A tyrosine near the end of the target chain lies among tryptophan, phenylalanine and other tyrosine side chains, forming an aromatic patch with charged residues nearby. The target is a tetratricopeptide repeat protein from Microbulbifer, and the binder is a nanobody.

Target sequence: MRLSFAEFDQDPEKGWRPFYEKRCFGAAQELLSMYIERNPGVAKKNFMLNFHAGQMCAFTGDYEAAETYFRKSYSGRVSSWSNWDAFVDANIAFINSDISDLERAKSKIEQQVTITEGAYPNFPSHLYGKKINLDVVKAFMACIGKSYSIAYHDCRI

Starting nanobody: QVQLQESGGGLVQAGGSLRLSCAASGTIFREMVAGWYRQAPGKEREFVATINPVGQTEYADSVKGRFTISRDNAKNTVYLQMNSLKPEDTAVYYCAVYRPGIDGFEPTKYYWGQGTQVTVSS

Here is the predicted structure of the unmutated complex.
């Protein structure tokens, strides 16, 4: 059965996410890798697929594979509220324990605008007062040298 | 499902101390961020303190140096030690726990306690 991007990557019940929720990172990684291989056009259009594949590899401790996938997840786009490519850099820096590169990525994330009510584009209220992904990058700084799973799951606040 | 119960509130004179406790039911407490929030009458609920599974903490500026958050994962309990209490600290205090989402745009699901009243008289 072929799932769309929305069904595979975004639906909490159909794609890789049910396995992630059960901490079955290896199974989630295999699903992502198979979907990407079978749907290269979808993966090219949706950088999030490669990013999520990189994360599942990182959760299993396979940092070489994780970095390969992360490097395929660059968007080439920046907005005032989101520097996605800086966030990809932070993930690569973390799994390589590269404090200098992680600090540089954090500085770029800190330059993102704080989300507020009425800002363009219109954001849901649970994001008010936040800078996108800054909590993760702070966790990476605080727990550098620990596993990706510990940093991503236990060191956020 | 997680259920939370606060205790330790009460009436205290300014300059005094109280220790709040929040007991959680559920085996996943040790994997969650735990925190304290407060709400004074007619005001919005505000952040007080948080502690994550590895013991790192954050505090609101208004309570730094006076309040200390801690956790005991074996007892599924988070604590708030409140020293040098001021009348401005009068509020219903709520404990909360949550697990941060994998994607940055996901809403966070919070589990809330029922609250305990703290009243600081002058």
């Amino acid at each position: 059965m072929r799932l769309s991007f929305a069904e595979f990557d975004q639906d909490p019940e159909k794609g890789w996410r049910p396995f992630y929720e059960k901490r079955c990172f290896g199974a989630a990684q295999e699903l992502l890798s198979m979907y990407i291989e079978r749907n290269p056009g979808v993966a090219k259009k949706n950088f999030m697929l490669n990013f999520h594949a990189g994360q599942m590899c990182a959760f299993t401790g396979d940092y070489e594979a994780a970095e390969t996938y992360f490097r395929k997840s660059y968007s080439g786009r920046v907005s005032s509220w989101s520097n996605w490519d800086a966030f990809v850099d932070a993930n690569i820096a973390f799994i390589n324990s590269d404090i200098s590169d992680l600090e540089r990525a954090k500085s770029k994330i800190e330059q993102q605008v704080t989300i507020t009510e009425g800002a363009y584009p219109n954001f849901p209220s649970h994001l008010y007062g936040k800078k996108i992904n800054l909590d993760v990058v702070k966790a990476f700084m605080a727990c550098i040298g620990k596993s990706y799973s510990i940093a991503y799951h236990d060191c956020r606040i | 499902q997680v259920q939370l119960q606060e205790s330790g509130g009460g009436l205290v004179q300014a300059g005094g101390s109280l220790r709040l406790s929040c007991a959680a039911s559920g085996t996943i407490f040790r994997e969650m961020v735990a925190g304290w929030y407060r709400q004074a009458p007619g005001k919005e609920r505000e952040f007080v303190a948080t502690i994550n599974p590895v013991g790192q903490t954050e505090y609101a500026d208004s309570v730094k140096g006076r309040f200390t958050i801690s956790r005991d994962n074996a007892k599924n309990t988070v604590y708030l030690q409140m020293n040098s209490l001021k009348p401005e600290d009068t509020a219903v205090y709520y404990c909360a726990v949550y697990r941060p989402g994998i994607d940055g745009f996901e809403p966070t699901k919070y589990y809330w306690g029922q609250g305990t009243q703290v009243t600081v008289s002058s």

All structures and changes in binding here are predictions, not measurements. Numbering is sequential along each chain and follows no antibody scheme.

Initially, the binder's CDR3 loop sets I102 against the aromatic patch, with a backbone hydrogen bond to that tyrosine, target Y152. CDR2 covers target D154, C155 and I157. Each variant mutates the reference, the best binder so far.

## Glycine 104

What does G104P do? Predicted affinity rises, and this variant becomes the reference. Glycine only grazes the target, whereas proline packs against target I132 and makes a backbone hydrogen bond to target H126. Its ring may hold CDR3 in a suitable shape.

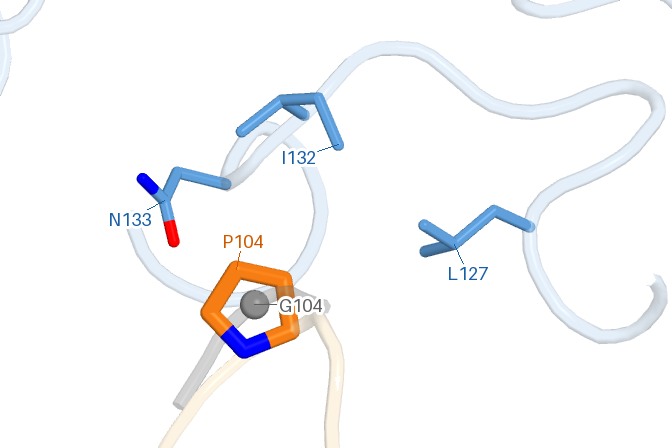
G104P beside target L127, I132 and N133, with the old side chain gray, the new one orange and target residues blue. Each close-up shows one of several predicted models, with close polar atoms joined by dashes; the discussion ignores those that don't recur across predictions.

## CDR1 and CDR2

How do E31H, V54Y and Q56I fare? Together they are predicted to be harmful. The tyrosine reaches target C143, K146 and I150, while binder positions 31 and 56 remain peripheral. These contacts do not explain the loss.

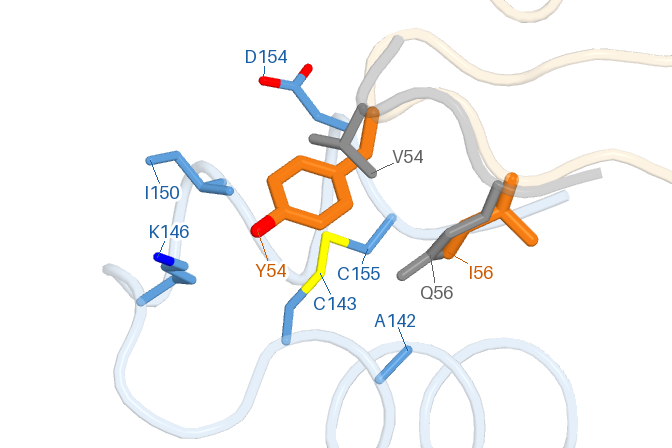
V54Y and Q56I near target C143, K146, I150 and C155.

## Valine at 104

What follows from P104V? Predicted binding is weaker. Valine keeps proline's contacts and adds target N133, suggesting that proline's advantage lies in restraining the backbone.

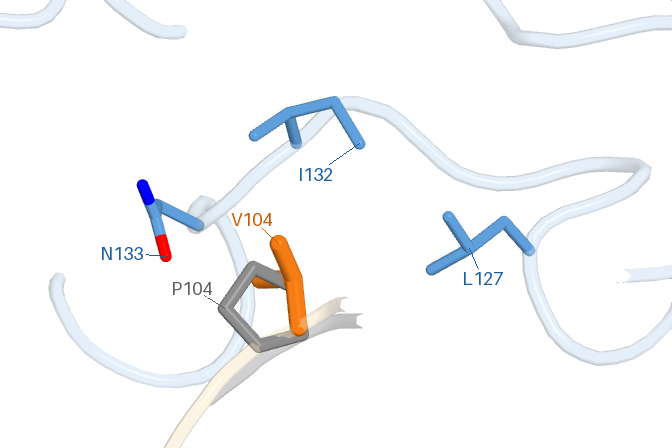
P104V beside target I132 and N133.

## Nonpolar side chains

What happens with Q56I, G101P, I102L and E106I? The set is predicted to be advantageous and is carried forward. Binder I56 now rests on target I157, L102 trades target Q55 for F59, and P101 keeps the backbone bond to target R156. Replacing binder E106 sacrifices a salt bridge to target R17 but removes a like charge near target E21. No single mutation can be credited.

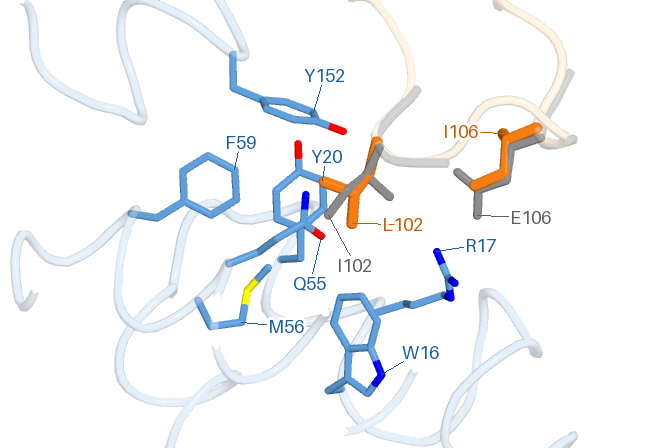
I102L and E106I among target W16, R17, Y20, F59 and Y152.

## Isoleucine at 101

How does P101I compare? It is predicted to be severely damaging. The backbone bond to target R156 survives, so contacts offer no explanation; the loop may depend on proline's shape in this setting.

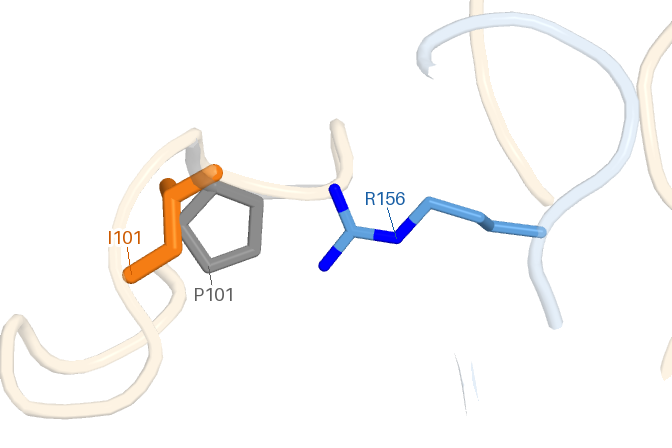
P101I beside target R156.

## An isomer at 102

Does reverting with L102I matter? It is predicted to be harmless, though the reference keeps leucine. Isoleucine exchanges target F59 for Q55, and both isomers cover target W16, Y20 and Y152, apparently about equally well.

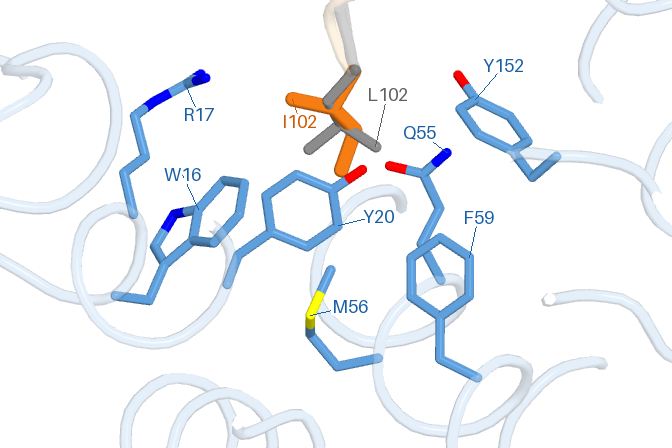
L102I among target W16, Y20, Q55, F59 and Y152.

## Amides and a tryptophan

What comes of P53N, P101Q and D103W? Predicted affinity falls sharply, and the binder cannot be placed reliably. Binder D103 ordinarily forms a salt bridge with target R17 and a hydrogen bond with target H52. Swapping it for a bulky neutral ring is one plausible cause; losing two prolines is another.

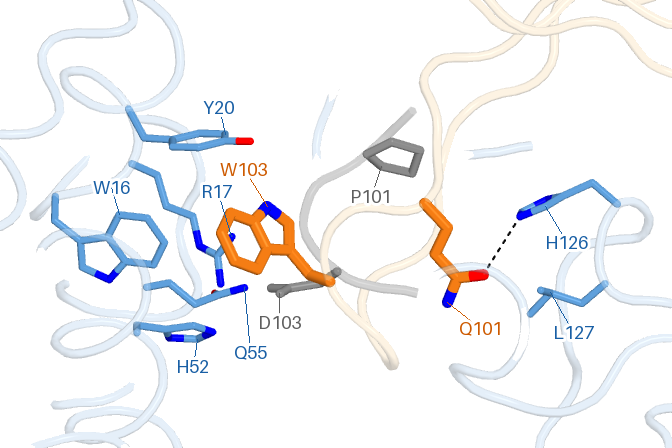
D103W and P101Q with target R17, H52 and H126.

## Along CDR3

How do P101S, P104E and F105L perform? Predicted binding weakens. Binder F105 lies against target F123, P124 and L127, but leucine meets target Q10 instead. Binder E104 gains a hydrogen bond to the backbone of target N133, yet approaches negatively charged target D135. Lost packing or repulsion could contribute.

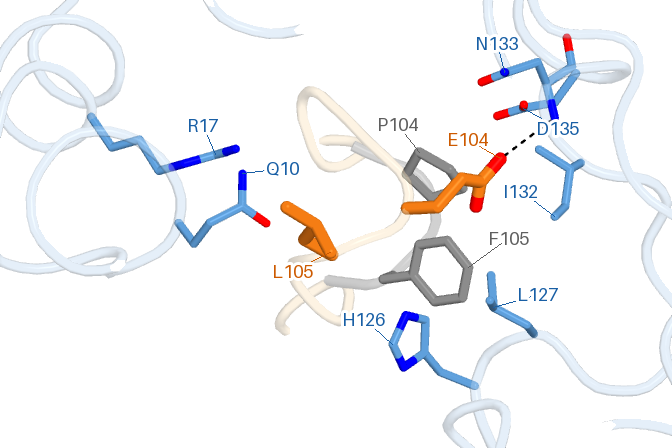
P104E and F105L near target Q10, L127, N133 and D135.

## A shorter acid, two isoleucines

What about E58D, P100I and L102I? The combination is predicted to be damaging. Existing contacts persist and binder I100 adds target I157, leaving the cause unclear. Since L102I alone is neutral, suspicion falls on the other two.

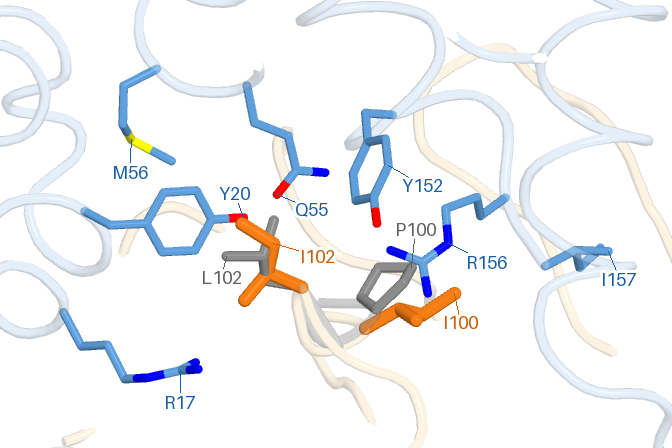
L102I and P100I near target Y20, Y152, R156 and I157.

## Methionine at 58

What is the effect of E58M? Predicted affinity holds about level, and the reference stays. Either side chain leans on target I157, so the negative charge seems dispensable.

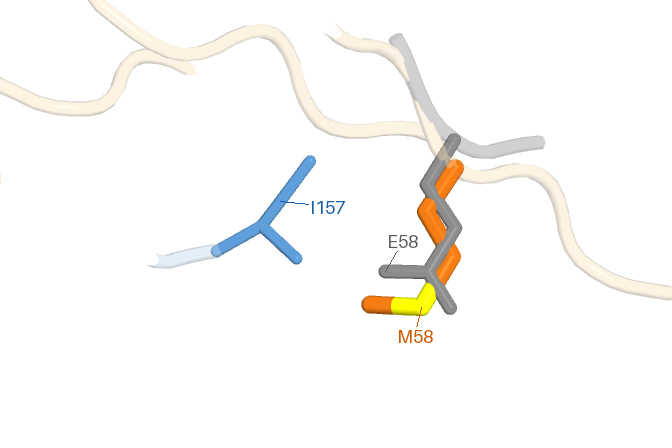
E58M beside target I157.

## Exchanging prolines

Where do E58N, P100F, P104I and P107G lead? Predicted binding is much weaker. Binder position 107 now only skims target H126, and binder N52 loses its hydrogen bond and packing with target C155. Removing three prolines may loosen CDR3 and disturb neighbouring CDR2.

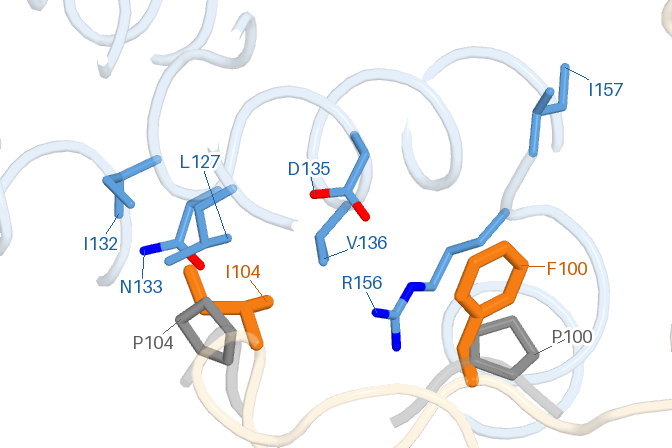
P104I and P100F near target I132, R156 and I157.

## CDR1 and CDR3

What do V33A, R99K, P101V and I106F yield? They are predicted to be tolerated, leaving the reference unchanged. Binder F106 packs against target P12 and R17 and makes a backbone bond to target H126, where isoleucine made little contact. Binder E31 also pairs with target R23. These gains might offset a cost of losing proline.

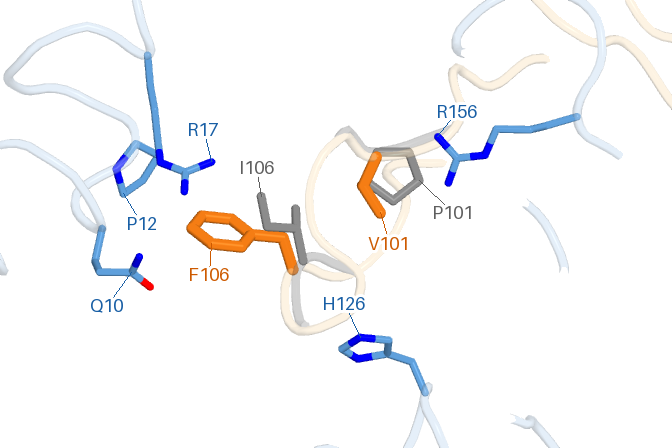
I106F and P101V near target P12, R17, H126 and R156.

## Lysines, phenylalanine and valine

How does binding respond to E58K, R99K, L102F and P104V? It is predicted to stay about the same, and none is kept. Binder F102 adds target H52, Q55 and M56 to leucine's contacts, while binder D103 loses its bond to target H52. Broader packing may balance that loss and P104V, which is unfavorable alone.

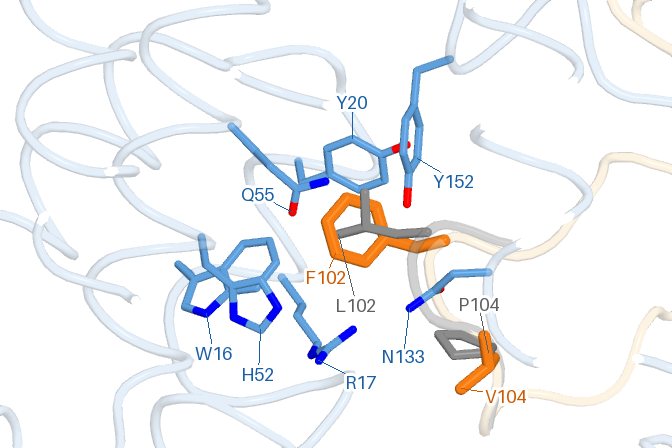
L102F and P104V near target W16, H52, Q55 and N133.

## CDR2 and CDR3

What results from N52H, E58K, P101L and L102Y? The variant is predicted to be very harmful, and no trustworthy bound structure emerges. In the reference, binder N52 hydrogen-bonds to the backbone of target D154, C155 and R156. Histidine may not reproduce that network, though the CDR3 mutations could also be responsible.

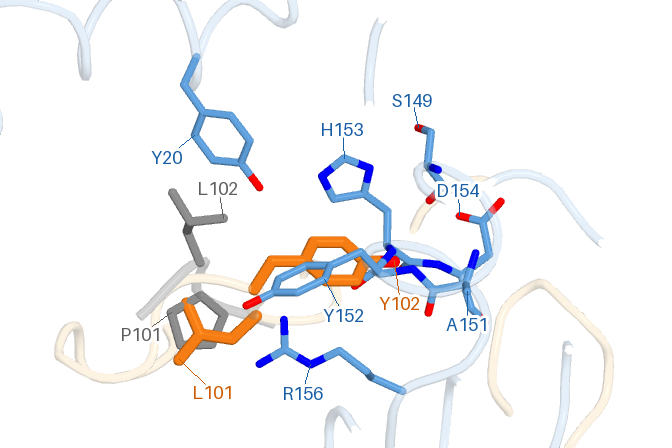
L102Y and P101L, laid onto the reference's pose, near target Y20, Y152 and R156.

## Charges and an asparagine

How do I28N, E31R and E58K turn out? They are predicted to be helpful and enter the reference. Binder E31 only brushes target D154, whereas arginine forms a salt bridge with it, despite lying near target R23. Binder K58 still meets target I157, and position 28 makes no lasting contact. The salt bridge is a plausible source of the gain, but is not tested alone.

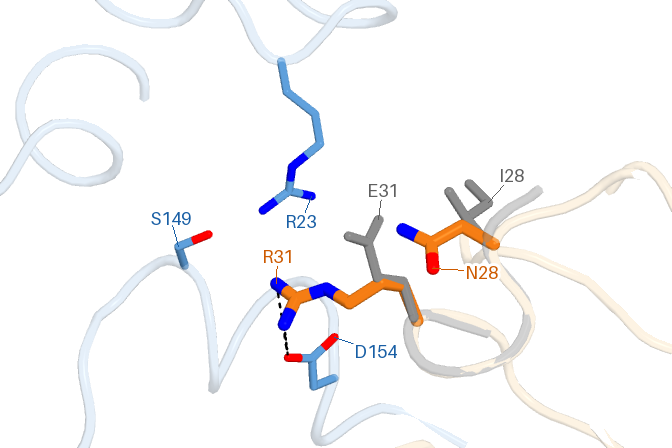
E31R and I28N with target R23, S149 and D154.

## Rings in CDR2

What do T50W, V54H, K58W and L102I bring? Predicted affinity falls. Binder W50 keeps contact with target I157, W58 largely loses it, and H54 adds target C143. Binder I102 repeats its earlier neutral exchange, so the larger CDR2 side chains may fit poorly.

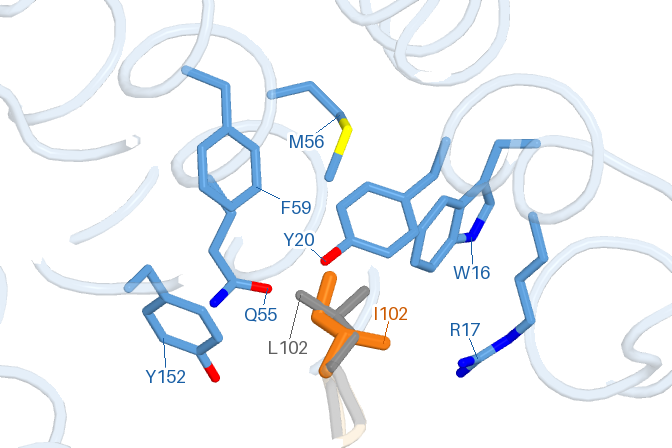
L102I among target W16, Y20, Q55 and Y152.

## What the target wants

The best design carries I28N, E31R, Q56I, E58K, G101P, I102L, G104P and E106I. Its interface is modelled confidently, and its predicted binding is far stronger than the starting nanobody's.

Final nanobody: QVQLQESGGGLVQAGGSLRLSCAASGTNFRRMVAGWYRQAPGKEREFVATINPVGITKYADSVKGRFTISRDNAKNTVYLQMNSLKPEDTAVYYCAVYRPPLDPFIPTKYYWGQGTQVTVSS

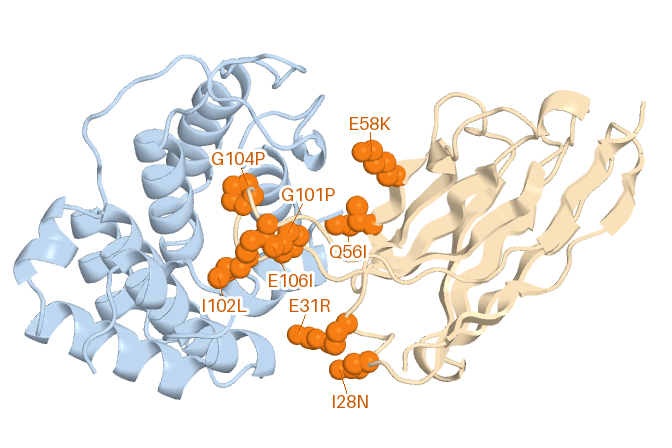
The final complex, with the target pale blue, the binder pale orange and mutated side chains as orange spheres.

The predictions favor a hydrophobic residue at binder position 102 against target W16, Y20 and Y152, with leucine and isoleucine comparable. Beside it, they favor keeping binder D103 for target R17 and H52, and binder F105 for target W81, F123, P124 and L127. Proline suits binder positions 101 and 104, with less direct support at 100 and 107.

Outside CDR3, the preferred design keeps binder N52 bonded to the target backbone and places arginine at binder position 31 near target D154. Binder position 58 accepts glutamate, methionine or lysine against target I157, suggesting that a long, flexible side chain matters more than charge.

The predictions generally discourage replacing the CDR3 prolines, giving up binder N52 or D103, and loading CDR2 with bulky rings, although the last two warnings rest on combined mutations. Extra contacts alone do not ensure stronger predicted binding.